Mutating a nanobody against a Rhodococcus protein

The target is a rhodanese-like domain-containing protein from Rhodococcus.

Target sequence: MVELNSGSSVAPEVAHQVVSDGGMLIDVRRVATREEAGVINGAISVLKPDVTIRFGSGGDLEHAARDRPIVVFCTSEGGSGPVVEQLAAMGFTPVVHVSGGYPAWRGAGLDPLPESATGSWS

Starting nanobody, numbered sequentially: QVQLQESGGGLVQAGGSLRLSCAASGSIDSMKIVGWYRQAPGKQREFVAISMRRFTILAGSVKGRFTISRDNAKNTVYLQMNSLEPEDTAVYYCNVRQNKENYWGQGTQVTVSA

Folding the sequences together gives this model.
């Protein structure tokens, strides 16, 4: 049993297991980056400027459960860190992000995420 | 439907320990994510700890003092609380997620006196 702290970065293998166990995976890379580098099937794309709008009142993610674990990734930890802080400020907890970002996730050779791990849940 | 019943709360002096239990019953398929949250008077409910199949995640404020565990054969979740501080005073709620459903217990009071 591995112990993690909310707000921290975690290895891609750990992030994969959090999502596989019922966490939500959020891709905050720009559209061009996703088109060039590829995506993680099962991740919900949320542009960084849109976090407040998407999760706020009237947004399509407004009803995402505040207590569902969230994994955020960008190309690097520098990109995902501010989003982790922003989601925590909006009441989401626990929230972690991927150490080494998308390149590390891709390089880890991880199995596809189960379908049960996708989508926003209330 | 899943029903959750917390127990083990009470009054304890600072530095002391308590162990909370949460028994789950009803239509249990799989307890994929189980956890503990707490709410002090006049404050928002805050995250304490969750347990997943291979991982636990703890709030920074309880790291090193609290341990979450589970007994899947008994459908029971535990929170071992050591080195308790007055700031830990709150109602503690058990939480279980399964099949995209989210269930909460009624809560158990923990009071830590100076």
């Amino acid at each position: 049993m591995v112990e993690l702290n909310s707000g921290s970065s975690v290895a891609p293998e750990v992030a994969h297991q959090v999502v596989s166990d019922g966490g939500m995976l959020i891709d905050v890379r720009r559209v061009a980056t996703r088109e060039e580098a590829g995506v993680i099937n099962g991740a919900i794309s949320v542009l960084k400027p849109d976090v407040t709008i998407r999760f706020g009142s009237g947004g399509d993610l407004e009803h995402a459960a505040r207590d569902r674990p969230i994994v955020v990734f960008c190309t690097s930890e520098g990109g995902s860190g501010p989003v982790v802080e922003q989601l925590a400020a909006m009441g989401f907890t626990p929230v972690v992000h991927v150490s080494g970002g998308y390149p590390a996730w891709r390089g880890a050779g991880l199995d596809p995420l189960p379908e049960s791990a996708t989508g926003s849940w209330s | 439907q899943v029903q959750l019943q917390e127990s083990g709360g009470g009054l304890v002096q600072a530095g002391g320990s308590l162990r909370l239990s949460c028994a789950a019953s009803g239509s249990i398929d799989s307890m994929k994510i189980v956890g503990w949250y707490r709410q002090a008077p006049g404050k928002q409910r805050e995250f304490v700890a969750i347990s997943m199949r291979r991982f636990t995640i703890l709030a920074g404020s309880v790291k090193g003092r609290f341990t979450i565990s589970r007994d899947n054969a008994k459908n029971t979740v535990y929170l071992q609380m050591n080195s308790l501080e007055p700031e830990d005073t709150a109602v503690y709620y058990c939480n279980v997620r399964q099949n995209k459903e989210n269930y909460w217990g009624q809560g158990t009071q923990v009071t830590v006196s100076a």

All structures and outcomes here are a structural model's predictions, unverified by measurement.

Problem: Is the variant with CDR1 mutation I33V and CDR2 mutation T56S predicted to bind better, worse or the same as the starting design?

Solution: The same, so the start remains the current lead. V33 keeps target D21 but loses G22 and P69. S56 stops touching target M1 yet retains backbone hydrogen bonds to V2 and L4, which may matter more.

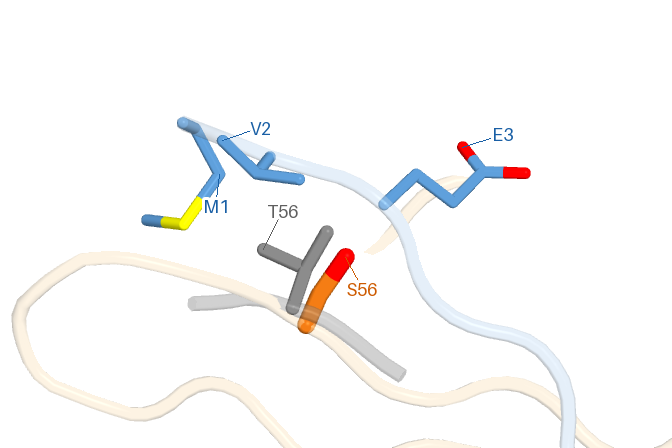
T56S beside target M1, V2 and E3, with the old side chain gray, the new one orange and target residues blue. In every panel, a dashed line is a polar contact in that particular model; the text goes by what most predictions agree on, which may be fewer bonds.

Problem: What's the predicted verdict on R54K in CDR2?

Solution: Neutral, and the lead stands. Both positively charged residues bond to target V2 through the backbone, which the swap preserves.

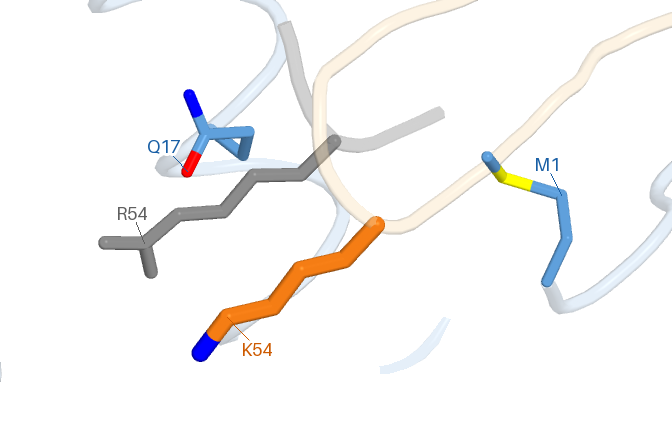
R54K with target M1 and Q17.

Problem: With R53K and I57K in CDR2, is binding expected to be more or less avid than the current lead's?

Solution: About equally avid, so neither is kept. K53 loses a backbone bond to target D21, and K57 gives up target L4, N5 and S6, retaining only P94. New polar contacts, including a salt bridge from binder K63 to target E3, may compensate.

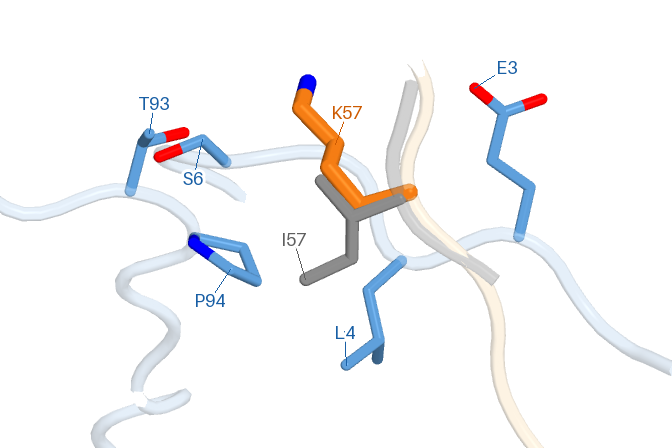
I57K near target L4, S6 and P94, with the old binder overlaid on the new pose.

Problem: If I57T is introduced, what happens to predicted binding?

Solution: It stays put, as does the lead. The smaller, polar threonine touches only target P94, and binder F47 and I50 lose that proline. The contacts leave this tolerance unexplained.

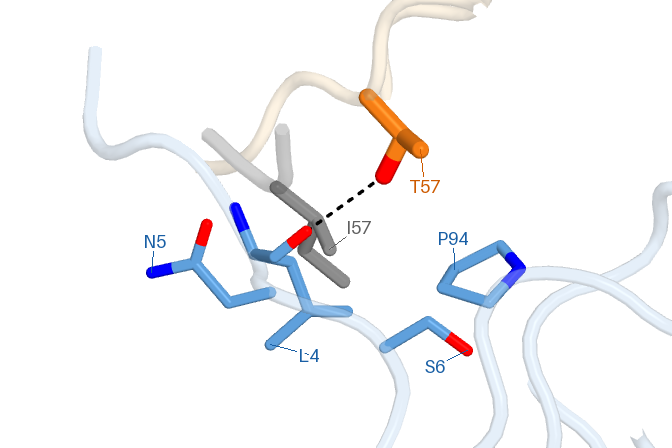
I57T with target L4, N5, S6 and P94.

Problem: Does the model suggest a tighter hold with I57V plus R97I in CDR3?

Solution: Seemingly not; the grip loosens and both are dropped. Isoleucine cannot reproduce R97's salt bridge to target D67, but the variant's placement is too uncertain to read contacts or blame either mutation.

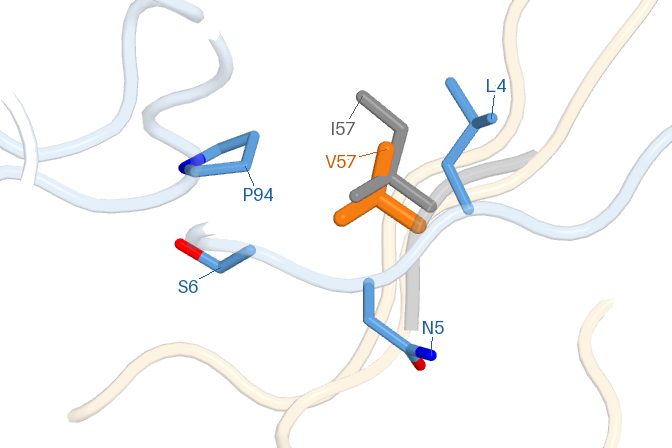
I57V with target L4, N5, S6 and P94.

Problem: Characterise the predicted effect of R53K with R54S.

Solution: Favourable: binding improves, and this becomes the current lead. K53 loses its backbone bond to target D21, while S54 keeps the one to target V2. These contacts do not explain the gain, although in later models the small serine also hydrogen-bonds to target D21. Neither mutation is tested alone.

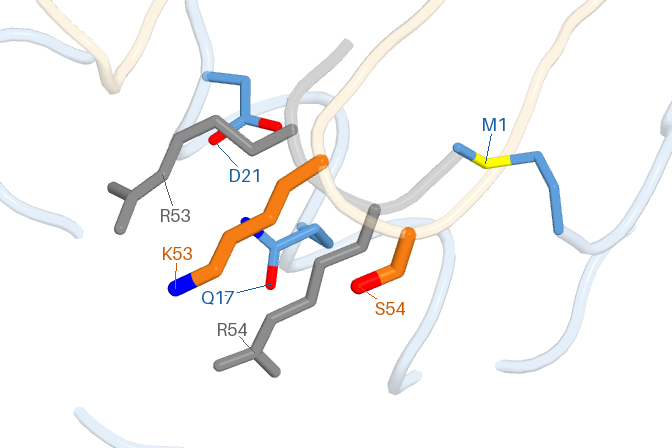
R53K and R54S with target M1, Q17 and D21.

Problem: Is F55V, in CDR2, predicted to be better, worse or the same as the current lead?

Solution: Better, and it is carried forward. Phenylalanine touches target V2, L4, V14, Q17 and V18; valine keeps just L4, Q17 and V18. A compact, branched side chain may fit this largely hydrophobic patch more comfortably than a ring.

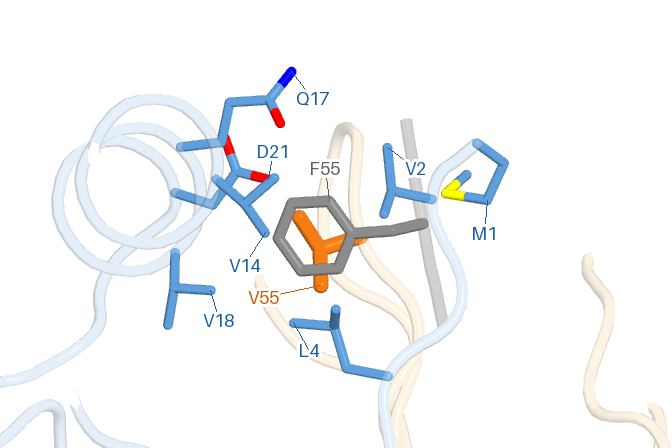
F55V among target V2, L4, V14, Q17 and V18.

Problem: What's the model's verdict on T56K?

Solution: Neutral, so threonine stays. Lysine keeps target M1 and the backbone bonds, and reaches target E3 without forming a salt bridge. Meanwhile, binder I57 loses touch with target N5.

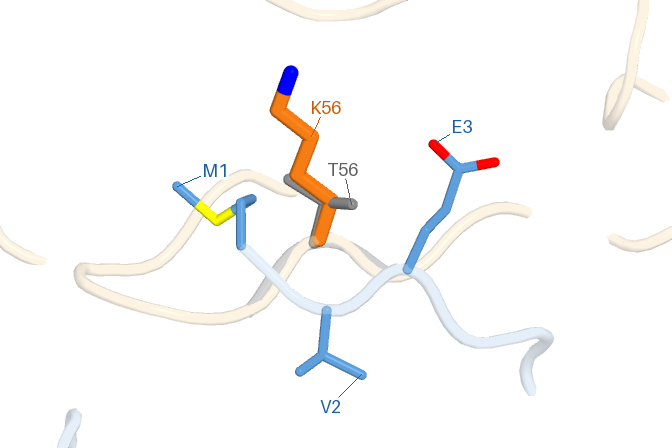
T56K with target M1, V2 and E3.

Problem: Is the variant with L58G in CDR2 expected to bind more or less avidly?

Solution: Equally avidly, leaving the lead unchanged. Glycine gives up leucine's contact with target E3 but keeps the backbone bonds to L4 and S6, suggesting that the main chain does the work here.

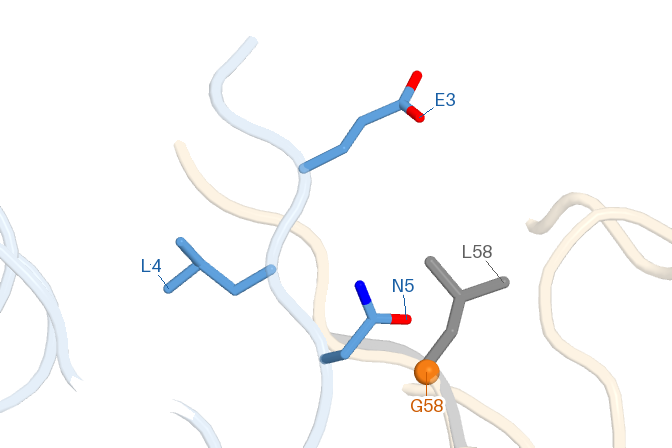
L58G with target E3, L4 and N5.

Problem: What happens to predicted binding when CDR3 receives R97W and K100E?

Solution: It increases, giving a new lead. In the preceding lead, R97 only rests against target W121. Tryptophan adds target A65 and D67, hydrogen-bonding to the latter, while E100 touches W121 as lysine did. Binder N95 gains a bond to target D67, and framework Y37 one to the backbone of target T93. The broad ring plausibly helps, but the charge reversal may contribute too.

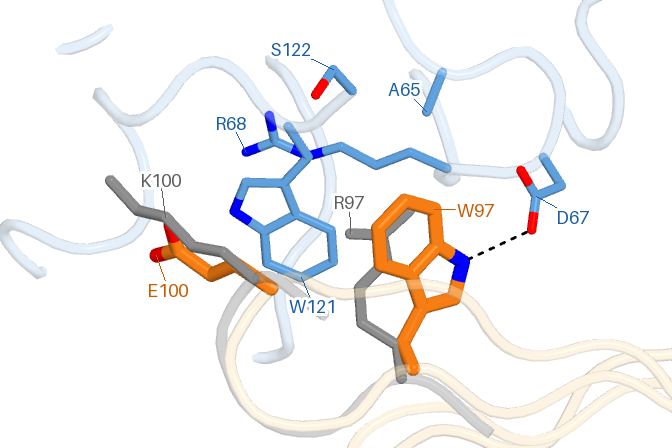
R97W and K100E with target A65, D67, R68 and W121.

Problem: Does the variant with N95G in CDR3 hold on more tightly in the model?

Solution: Seemingly not; its grip loosens, so asparagine stays. Glycine loses the bond to target D67. Binder W97 also loses its D67 bond and A65 contact, and binder Y37 its T93 bond, so N95 appears to support a wider network.

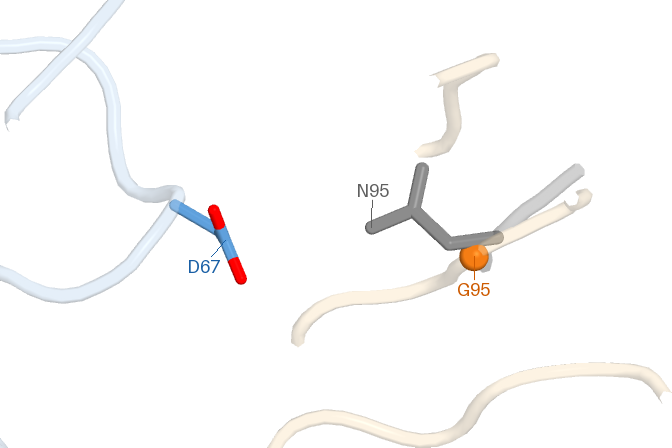
N95G with target D67.

Problem: Characterise the predicted effect of S54I with I57L.

Solution: Strongly unfavourable: binding suffers greatly, and both are discarded. I54 leans on target Q17 but loses serine's bonds to D21. L57 keeps target L4 and P94 but loses N5 and S6, and binder V55 slips off target L4 and V18. Either mutation could be unsettling the loop.

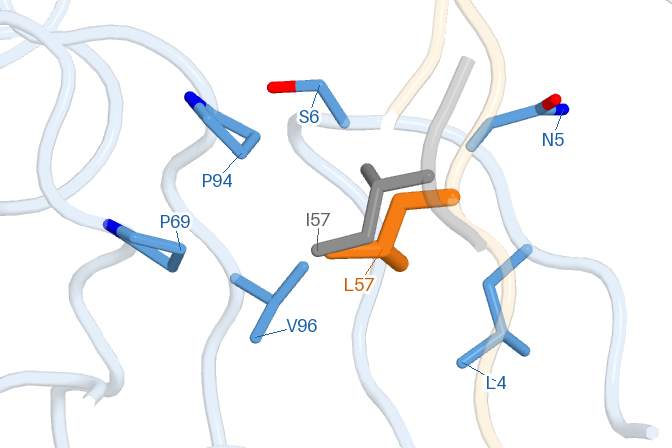
I57L with target L4, N5, S6 and P94.

Problem: Is S51D, in CDR2, predicted to be better, worse or the same?

Solution: Worse, so serine stays. Both residues only graze target M1, but binder I33 loses target P69 and binder T56 loses M1. The added charge may disturb the loop indirectly, despite a new bond from binder S54 to target Q17.

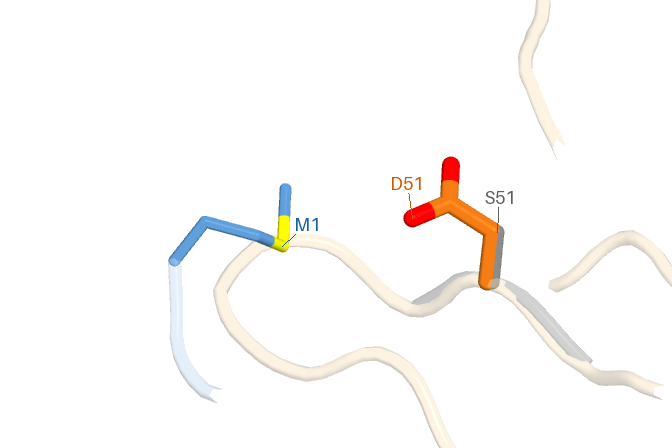
S51D with target M1.

Problem: What's the predicted verdict on T56F?

Solution: Unfavourable, with weaker binding, and it is dropped. Phenylalanine keeps target M1 and the backbone bonds while adding E3. Contacts alone do not explain the loss, though a hydrophobic ring may be a poor neighbour for that glutamate.

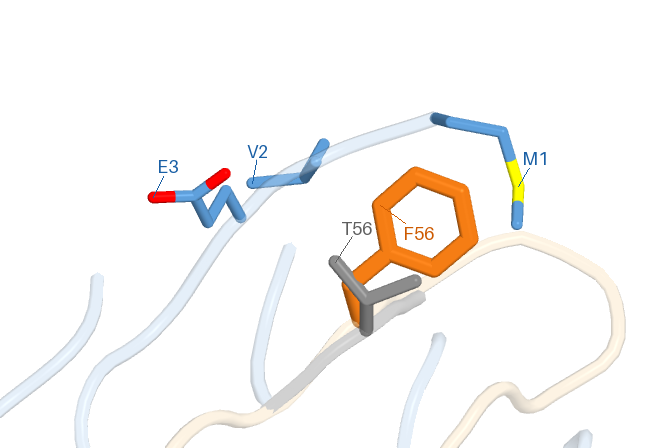
T56F with target M1, V2 and E3.

Problem: With V55A and W97R, is binding expected to be more or less avid?

Solution: Far less avid, so the lead stands. Alanine loses target L4, Q17 and V18, probably being too short to reach them. Arginine forms a salt bridge with target D67 and touches R68, but abandons A65 and W121. Both patches lose packing, and the blame cannot be divided.

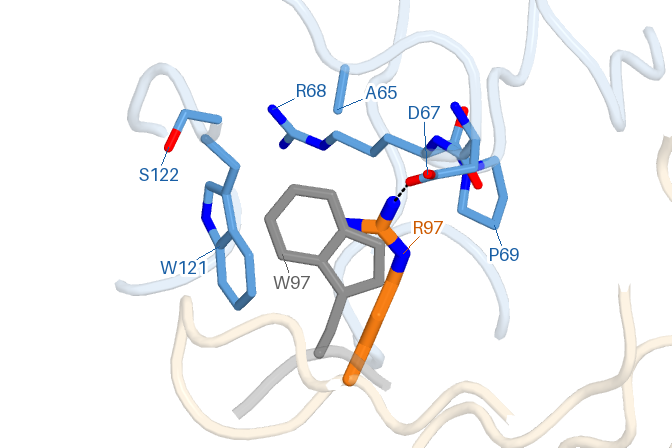
W97R with target A65, D67, R68 and W121.

Problem: If S54N and the CDR3 mutation N102Q are introduced, what happens to predicted binding?

Solution: It stays put, and neither is kept. N54 retains backbone bonds to target V2 and D21, trading the side-chain bond to D21 for contact with Q17. Q102 bonds to target D67 as asparagine did. Binder N95 and W97 lose their D67 bonds, so that network evidently allows some rearrangement.

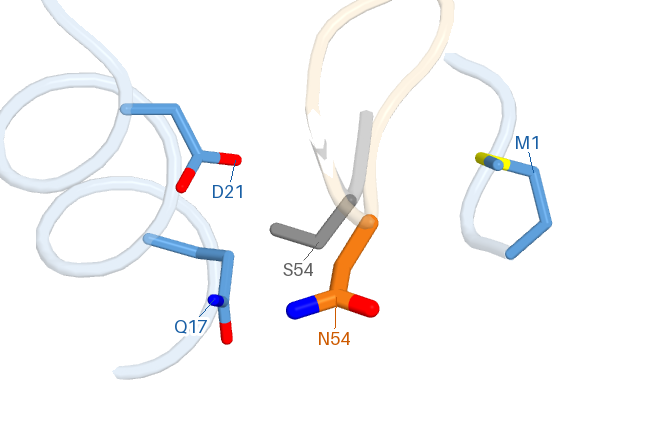
S54N with target M1, Q17 and D21.

Problem: Does T56K tighten the modelled hold now that the lead carries W97 and E100?

Solution: Seemingly yes, and it is kept. Lysine again adds target E3 to threonine's contacts, and this time binder V55 gains a backbone bond to target D21. Positive charge near E3 may help, but the earlier neutral result suggests that any benefit depends on the rest of the binder.

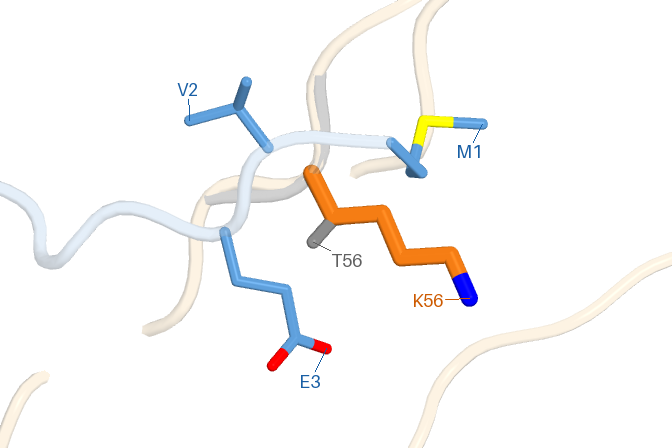
T56K with target M1, V2 and E3.

The best design overall carries R53K, R54S, F55V, T56K, R97W and K100E. It is predicted to bind far better than the start, with a confidently modelled interface.

Final sequence: QVQLQESGGGLVQAGGSLRLSCAASGSIDSMKIVGWYRQAPGKQREFVAISMKSVKILAGSVKGRFTISRDNAKNTVYLQMNSLEPEDTAVYYCNVWQNEENYWGQGTQVTVSA

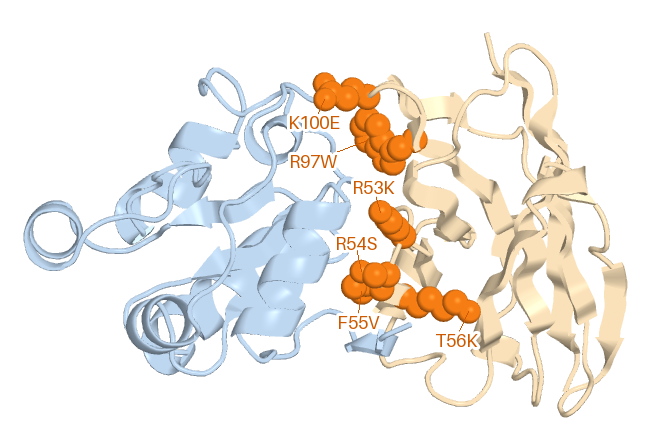
The final complex, with the target pale blue, the binder pale orange and mutated side chains as orange spheres.

The predictions favour a CDR2 whose backbone at 54, 56 and 58 pairs with target V2, L4 and S6. They favour a small polar residue at binder 54 near target D21, valine at 55 against target L4 and V18, and, in the final setting, lysine at 56 beside target E3. The side chain at 58 seems dispensable, and 57 tolerates threonine. Binder F47, I50 and M52 supply hydrophobic packing around target P69 and P94.

In CDR3, the predictions favour asparagine at 95 and an amide at 102 bonding to target D67, with tryptophan at 97, introduced alongside E100, spanning target A65, D67 and W121. They disfavour aspartate at binder 51, phenylalanine at 55 or 56, glycine at 95, and the pairs I57V with R97I, S54I with I57L, and V55A with W97R.